# Editing a minibinder against a GNAT acetyltransferase

Our target was a GNAT family acetyltransferase from Bacillales.

Target sequence: MQEVQMYQIKEVKEKDAEVIQFVMNMRNELFPMLEKNQLSVDLLHFNEHYVQAKGAAFFAAVTENQQVIGTIGLYAYDGRFHALKKRYEHKTAAEIVKCYVDPAYRRLGIGQQLLKAVEQFAQNHFYDTLYLHTHPFLPGAIPFWISQGFIERLAEQDEPWNTLHMDRKIQPVVM

Starting binder sequence: LKEFMTEEEYQKFLIEEAEKYLELHRETGKTFSKVAKIIKKEFDEETYKRIADILFDFIFRDNF

The two are predicted to dock like this:
């Protein structure tokens, strides 16, 4: 019988080496075609992108032993995809990025709890839509997002990526 | 061009070029791969790779 691990969801309020290392380890494993030692701009300038920017946040799932076992990031969607332009022109969309769960800790609801944290943040910052993209080559990703209420909106046909764009309406706060 | 720039000036040039190609992506709907082929035709290998890496980071967001 597997032991239930105790963990907490925490907002990451400053650049944290262990959080960045966890994200890079997950990225290296899931996206082997990408350069392994190159931080994306948002990780390199973490405080600017996730702490100081309005409407942005980063969360981590952390065990009692201070081990990072999951992450999720959020910031405003920038409208960069031509085919989605009309869909979002009258919406306030937040983009989910870097949602990762340690494979050893799957089936503990960590992904759902991370998503709950970003949804609460997005509600408080007046977003009406959660947007993300993912890929069919990521095992279990599309079923997970569908189970969380995301709807497929656009599937690119561009090997090896075949990017799938998904969104979900943010649930209104009960008044 | 590189030999006449500080590294800081060169980095700014690379970012500005990547922004132009991000606009091409946005306006035309061309995929990253198609835009990268255009960049490759315009620059030496080192400069092309740097611009394409920046453009990729503008477009792609790693996510499960």
């Amino acid at each position: 019988m597997q032991e239930v691990q105790m963990y907490q969801i925490k907002e990451v309020k400053e650049k944290d080496a262990e959080v960045i290392q966890f994200v890079m380890n997950m990225r290296n494993e899931l996206f082997p075609m990408l350069e392994k030692n190159q931080l994306s701009v948002d990780l390199l300038h973490f405080n600017e992108h996730y702490v100081q920017a309005k409407g942005a946040a980063f969360f981590a799932a952390v065990t009692e032993n201070q081990q990072v076992i999951g992450t999720i990031g959020l910031y405003a969607y920038d409208g960069r995809f031509h085919a989605l332009k009309k869909r979002y022109e009258h919406k306030t969309a937040a983009e989910i990025v870097k949602c990762y769960v340690d494979p050893a800790y799957r089936r503990l609801g960590i992904g759902q709890q991370l998503l709950k944290a970003v949804e609460q943040f997005a509600q408080n910052h007046f977003y009406d839509t959660l947007y993300l993209h993912t890929h069919p080559f990521l095992p279990g990703a599309i079923p997970f997002w569908i189970s969380q209420g995301f709807i497929e909106r656009l599937a690119e046909q561009d090997e090896p990526w075949n990017t799938l764009h998904m969104d979900r309406k943010i649930q209104p706060v009960v008044m | 061009l590189k030999e006449f720039m500080t590294e800081e000036e060169y980095q700014k040039f690379l970012i500005e070029e990547a922004e132009k190609y991000l606009e091409l992506h946005r306006e035309t709907g061309k995929t990253f791969s198609k835009v990268a082929k255009i960049i490759k035709k315009e620059f030496d290998e080192e400069t092309y790779k740097r611009i394409a890496d920046i453009l990729f980071d503008f477009i792609f967001r790693d996510n499960f």

All structures here, and the binding outcomes judged from them, were computed rather than measured.

## Gly29Leu/Phe56Leu

We begin with Gly29Leu/Phe56Leu, which was predicted to weaken binding greatly relative to the starting binder. Binder Phe56, in helix 3, had rested against target Leu34 and Trp161, while the binder's loop residue Gly29 had only grazed target His82. The edited binder could not be placed reliably, so we had no new contacts to read. The starting binder remained the template, meaning the best design so far.

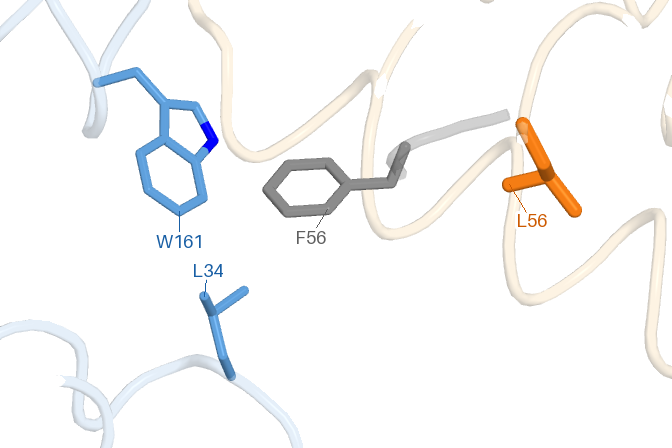
Phe56Leu laid onto the earlier pose, with the old side chain gray, the new one orange, and target Leu34 and Trp161 blue. Each close-up shows one of several predicted models, with close polar atoms joined by dashes; a bond that most other predictions lack is treated as absent in the text.

## Thr31Val/Arg61Asp

With Thr31Val/Arg61Asp, predicted binding was weaker. At binder loop position 31, valine still touched target Asp158 but lacked threonine's hydroxyl and lost the hydrogen bond. In the binder's C-terminal tail, Arg61 had formed a salt bridge with target Asp78; aspartate paired with target Lys98 instead, but also sat near the target's negative Asp42. Either the lost bond or that repulsion might have been costly, and neither edit was kept.

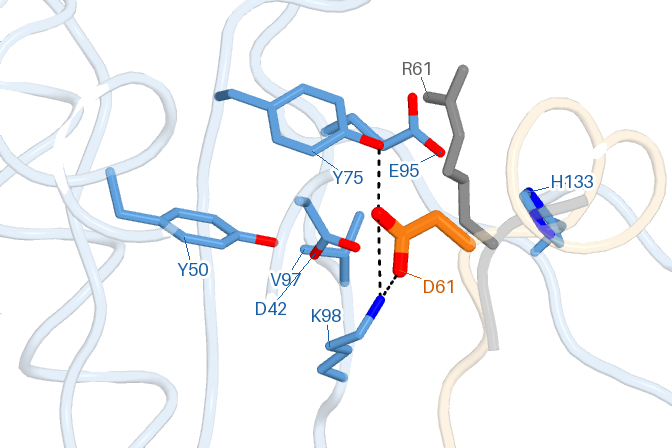
Arg61Asp among target residues including Asp42, Tyr75, Val97 and Lys98.

## Phe32Tyr/Arg61Pro

Phe32Tyr/Arg61Pro was predicted to strengthen binding. Binder Pro61 gave up arginine's salt bridge to target Asp78 and hydrogen bond to Tyr75, but removed a positive charge beside target Arg80. Its ring lay against target Val97 and His133, preserving the backbone hydrogen bond to the latter, and may have stiffened the tail. In binder helix 2, Phe32 had hardly reached target Asp158, and tyrosine found no consistent partner. Proline offered the readier explanation, but the edits were never separated. Both entered the new template.

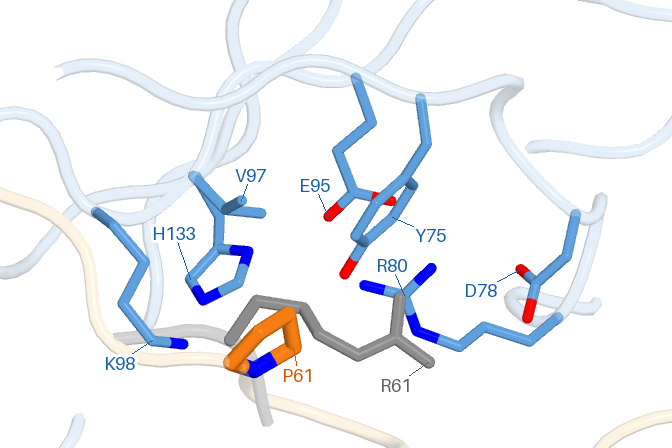
Arg61Pro with target Asp78, Arg80, Val97, His133 and their neighbours.

## Asn63Val

The single edit Asn63Val was predicted to diminish binding. In the binder's tail, Asn63 had hydrogen-bonded to the backbone of target Lys98, Cys99 and His133. Valine replaced those bonds with broader packing, reaching target Ile96, Leu132 and Trp145, among others. Notice that extra packing apparently could not compensate for leaving backbone groups without a polar partner. The template kept asparagine.

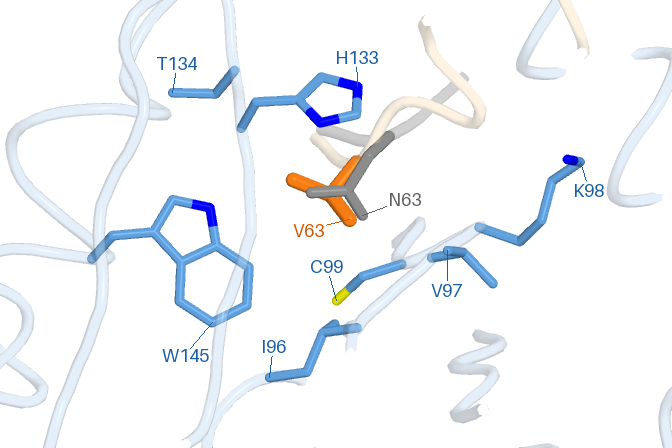
Asn63Val near target Ile96, Lys98, Cys99, His133 and Trp145.

## Ile54Val/Phe58Tyr

Ile54Val/Phe58Tyr was predicted to be tolerated, with binding essentially unchanged. Both edits lay in binder helix 3. Position 54 stayed peripheral, brushing target Gln38 instead of Val41. Tyrosine at 58 did what phenylalanine had done, leaning on target Val41 and bonding through its backbone to target Arg80. Elsewhere, binder Ser33 gained hydrogen bonds to target Asp158, while some helix 1 packing disappeared. With no net gain, the template stood.

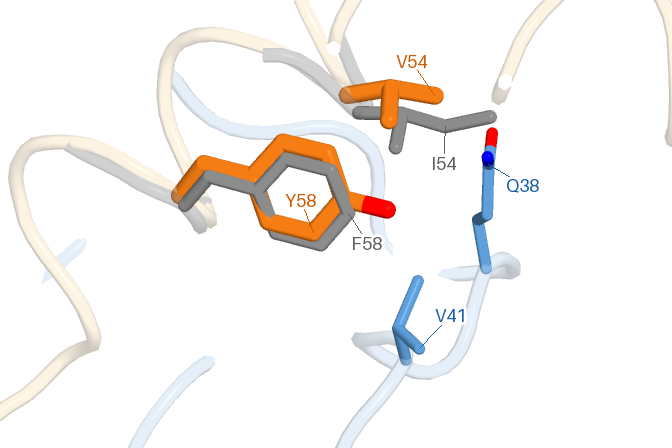
Ile54Val/Phe58Tyr beside target Gln38 and Val41.

## Phe64Arg

Predicted binding was far weaker after Phe64Arg. The binder's terminal phenylalanine had nestled among target Tyr100, Gly140, Ala141 and Phe144, with its backbone bonded to target Cys99, Thr134 and Trp145. Arginine lost that packing, lay against Cys99, and kept only the bond to Thr134. A flexible, charged side chain seemed a poor match for this largely nonpolar pocket, and the edit was dropped.

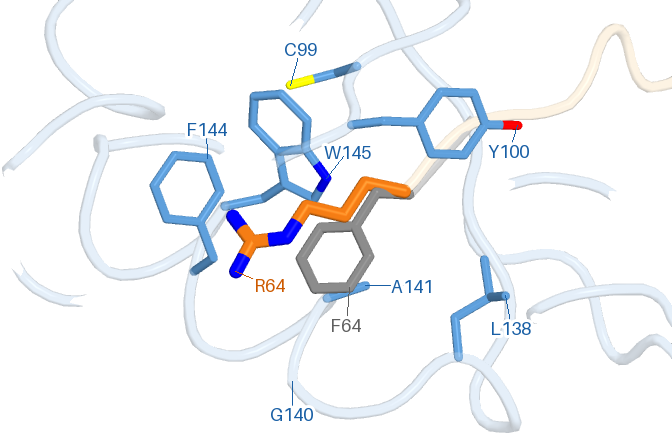
Phe64Arg amid target Cys99, Tyr100, Gly140, Ala141 and Phe144.

## Asn63Ser

Asn63Ser was predicted to weaken binding. Serine hydrogen-bonded to the backbone of target Ile96, but did not reproduce asparagine's links to target Lys98, Cys99 and His133. Taken with the valine result, this suggested that polarity alone was insufficient: the site favored the reach of an amide, which can both donate and accept hydrogen bonds. Binder Asn63 stayed.

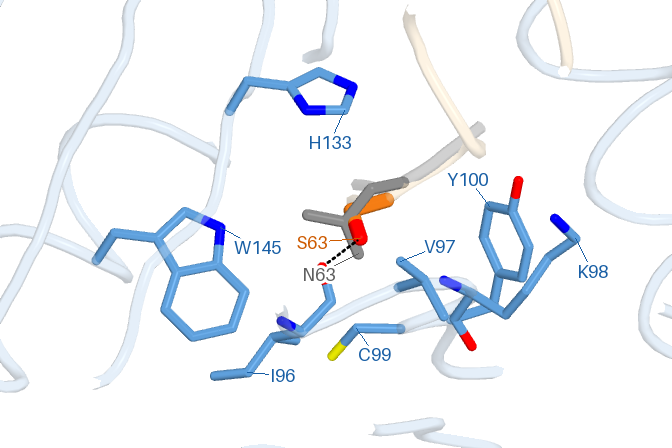
Asn63Ser alongside target Ile96, Lys98, Cys99 and His133.

## His25Asp/Phe60Thr

The pair His25Asp/Phe60Thr was predicted to be severely damaging. In binder helix 1, His25 had touched target Arg80 and bonded to its backbone, while tail residue Phe60 had lain against target Phe81, His133 and Thr163. No trustworthy pose emerged after the edits. Replacing both rings with shorter polar groups plausibly removed useful packing, but we could not apportion the damage, and the template was unchanged.

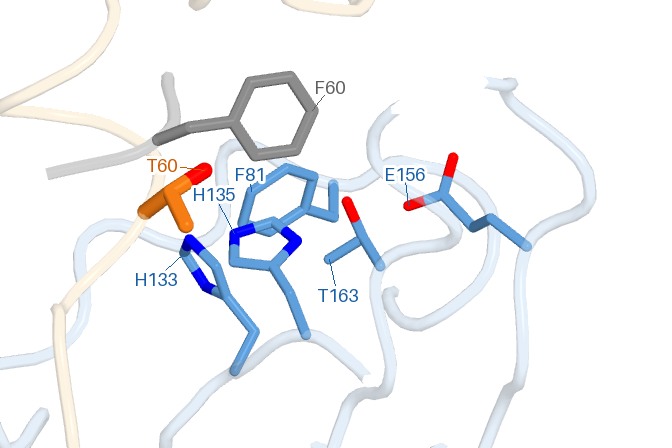
Phe60Thr with target Phe81, His133, His135, Glu156 and Thr163.

## Phe64Val

Phe64Val was predicted to diminish binding sharply. Valine retained the backbone bonds to target Cys99 and Trp145 and touched target Leu30, Cys99 and Tyr100, but no longer reached Gly140, Ala141 or Phe144. Since both a small hydrophobe and a long cation had fared badly, the pocket appeared to need the size and shape of a ring. The template retained Phe64.

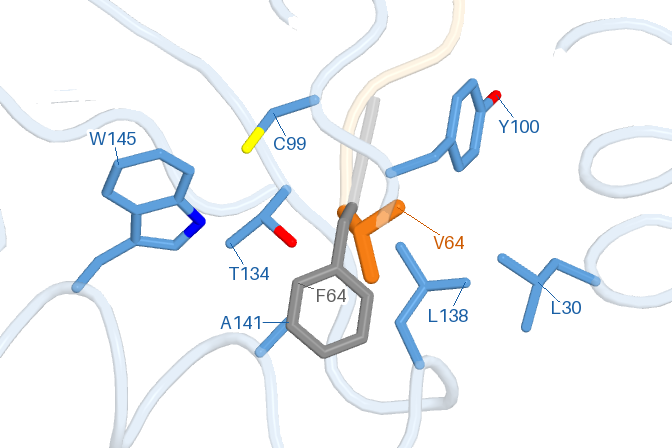
Phe64Val near target Leu30, Cys99, Tyr100, Ala141 and Trp145.

## Pro61Tyr

For Pro61Tyr, predicted binding was much weaker. Tyrosine lay against target Tyr75 and Val97, but lost both proline's packing and its backbone hydrogen bond with target His133. Arginine and aspartate had each made that bond, so proline was not required for it. More likely, the bulky aromatic ring displaced the tail. Proline stayed in the template.

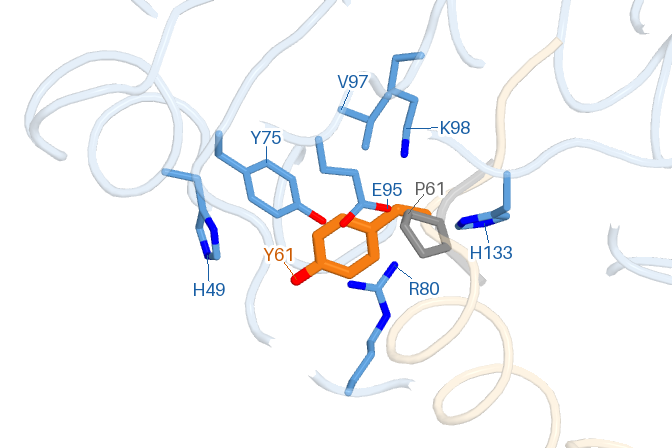
Pro61Tyr among target residues including Tyr75, Val97 and His133.

## Gly29Val

On its own, Gly29Val was predicted to be highly damaging. Binder Gly29 had scarcely met target His82, and the variant had no dependable placement, so contacts did not explain the loss. Glycine can adopt backbone angles that other residues resist, and this loop may have needed them. That would also fit the earlier design containing Gly29Leu. Glycine was retained.

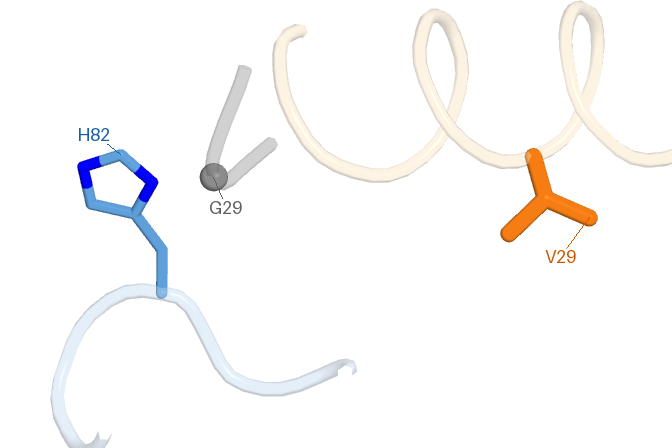
Gly29Val laid onto the earlier pose, beside target His82.

## Asp53Gln

Asp53Gln was predicted to boost binding. In binder helix 3, Asp53 had held a negative charge close to target Glu35. Neutral glutamine rested against that glutamate and hydrogen-bonded to its backbone. Binder Thr31 and Ser33 also gained contacts with target Asp158, but those had appeared with Ile54Val/Phe58Tyr without a net benefit. Exchanging repulsion for a hydrogen bond was therefore the likelier cause. This design became the template.

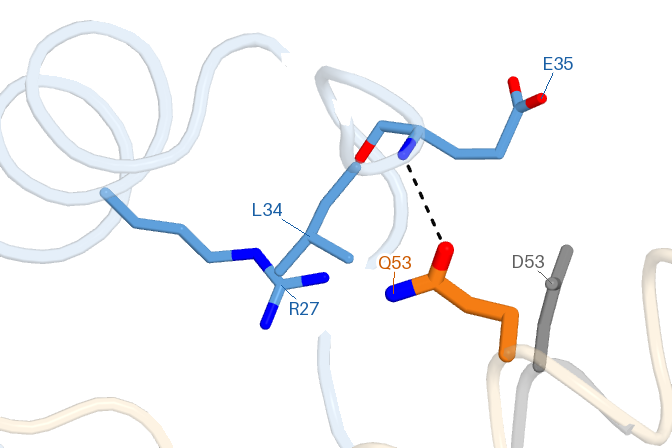
Asp53Gln with target Arg27, Leu34 and Glu35.

## Phe58Tyr/Asp62Arg

Phe58Tyr/Asp62Arg was predicted to weaken binding greatly. In the binder's tail, Asp62 had formed salt bridges with target Arg27 and Lys98 and a hydrogen bond with Tyr100. Arginine kept the backbone bond to Lys98 but lost those interactions and brought positive charge beside Arg27. Binder Tyr58 preserved phenylalanine's contacts and had been tolerated in another pair, so suspicion fell mainly on the charge reversal. Neither edit was carried forward.

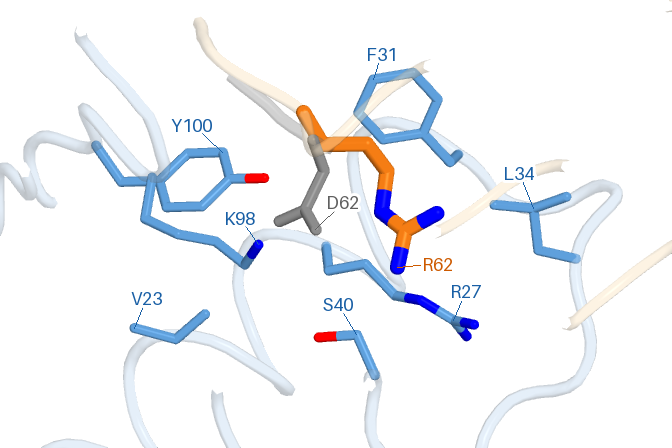
Asp62Arg near target Arg27, Phe31, Leu34, Lys98 and Tyr100.

## Tyr32Phe/Asn63Phe

Predicted binding was far weaker with Tyr32Phe/Asn63Phe. Binder Tyr32 had only skimmed target Asp158 and Trp161, whereas binder Asn63 had bonded to the backbone of target Cys99 and His133. The new complex was too uncertain to interpret. A phenyl ring cannot supply the amide's hydrogen bonds and may have crowded the site, although the reversion at 32 could have contributed. The template stood.

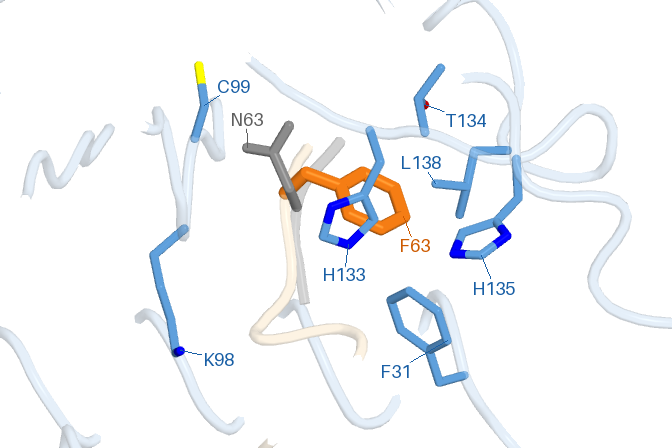
Asn63Phe amid target residues including Phe31, Cys99, His133 and Thr134.

## Glu27Leu/Gly29Thr

Glu27Leu/Gly29Thr was predicted to diminish binding steeply. Both original binder residues, at the end of helix 1 and in the following loop, had just grazed target His82. Leucine made only glancing contact with target Arg80, while threonine bonded to target Glu156 and touched Asp158. Meanwhile, binder Leu22 lost target Arg80, and binder His25 lost both Arg80 and Phe81. Replacing glycine may have shifted helix 1, though leucine's role was not isolated. Both edits were discarded.

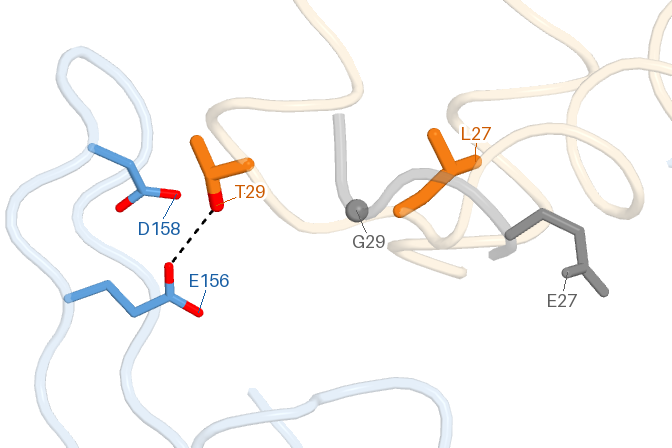
Glu27Leu/Gly29Thr with the old binder laid onto the new pose, near target Glu156 and Asp158.

## His25Tyr/Asp62Lys

His25Tyr/Asp62Lys was predicted to be damaging. Binder Tyr25 lay against target Arg80 and Phe81 but lacked histidine's bond to the Arg80 backbone. Binder Lys62 touched target Phe31 and Leu34 and kept its backbone bond to Lys98, yet lost the salt bridges and the bond to target Tyr100. This again suggested a preference for negative charge at 62, without separating the two edits. Neither was kept.

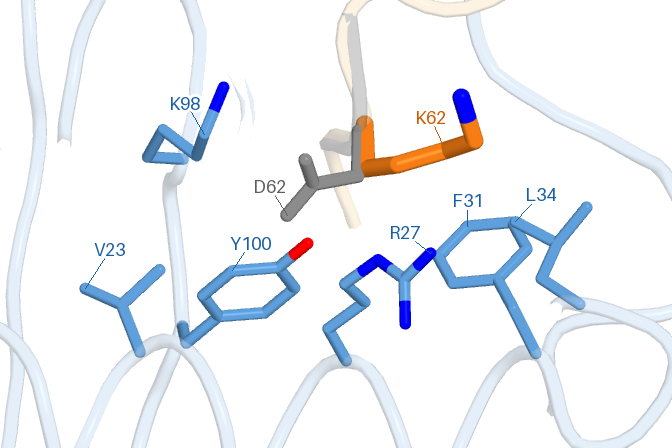
Asp62Lys beside target Arg27, Phe31, Leu34, Lys98 and Tyr100.

## Phe32Tyr/Asp53Gln/Arg61Pro

The best design overall carried Phe32Tyr/Asp53Gln/Arg61Pro. Its predicted binding was stronger than the starting binder's, and its interface was modelled with confidence.

Final binder sequence: LKEFMTEEEYQKFLIEEAEKYLELHRETGKTYSKVAKIIKKEFDEETYKRIAQILFDFIFPDNF

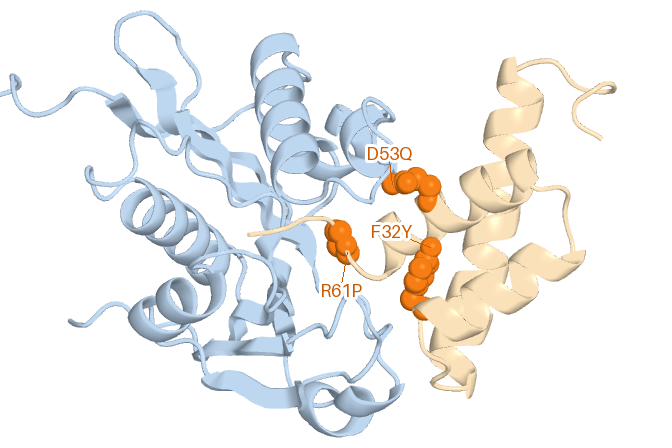
The whole final complex, with the target pale blue, the binder pale orange, and the side chains changed by Phe32Tyr/Asp53Gln/Arg61Pro as orange spheres.

So what did this target want? The predictions favored an interface carried by the binder's tail: an aromatic ring at 64 for the nonpolar pocket, asparagine at 63 for the target's backbone, and compact proline at 61. Paired edits also supported an acid at 62, between target Arg27 and Lys98. Beyond the tail, the predictions favored a neutral hydrogen-bonding side chain at binder position 53 and glycine at 29. Binder His25, Phe56 and Phe60 supplied ring contacts that looked worth preserving, although none was tested alone, while 54 and 58 accepted conservative edits.

The changes to avoid, by these predictions, were placing like charges beside target Arg27 or Glu35, putting a bulky aromatic at binder position 61, trading the hydrogen bonds at 63 for packing, shrinking or charging residue 64, and replacing the loop glycine merely because it made so little contact.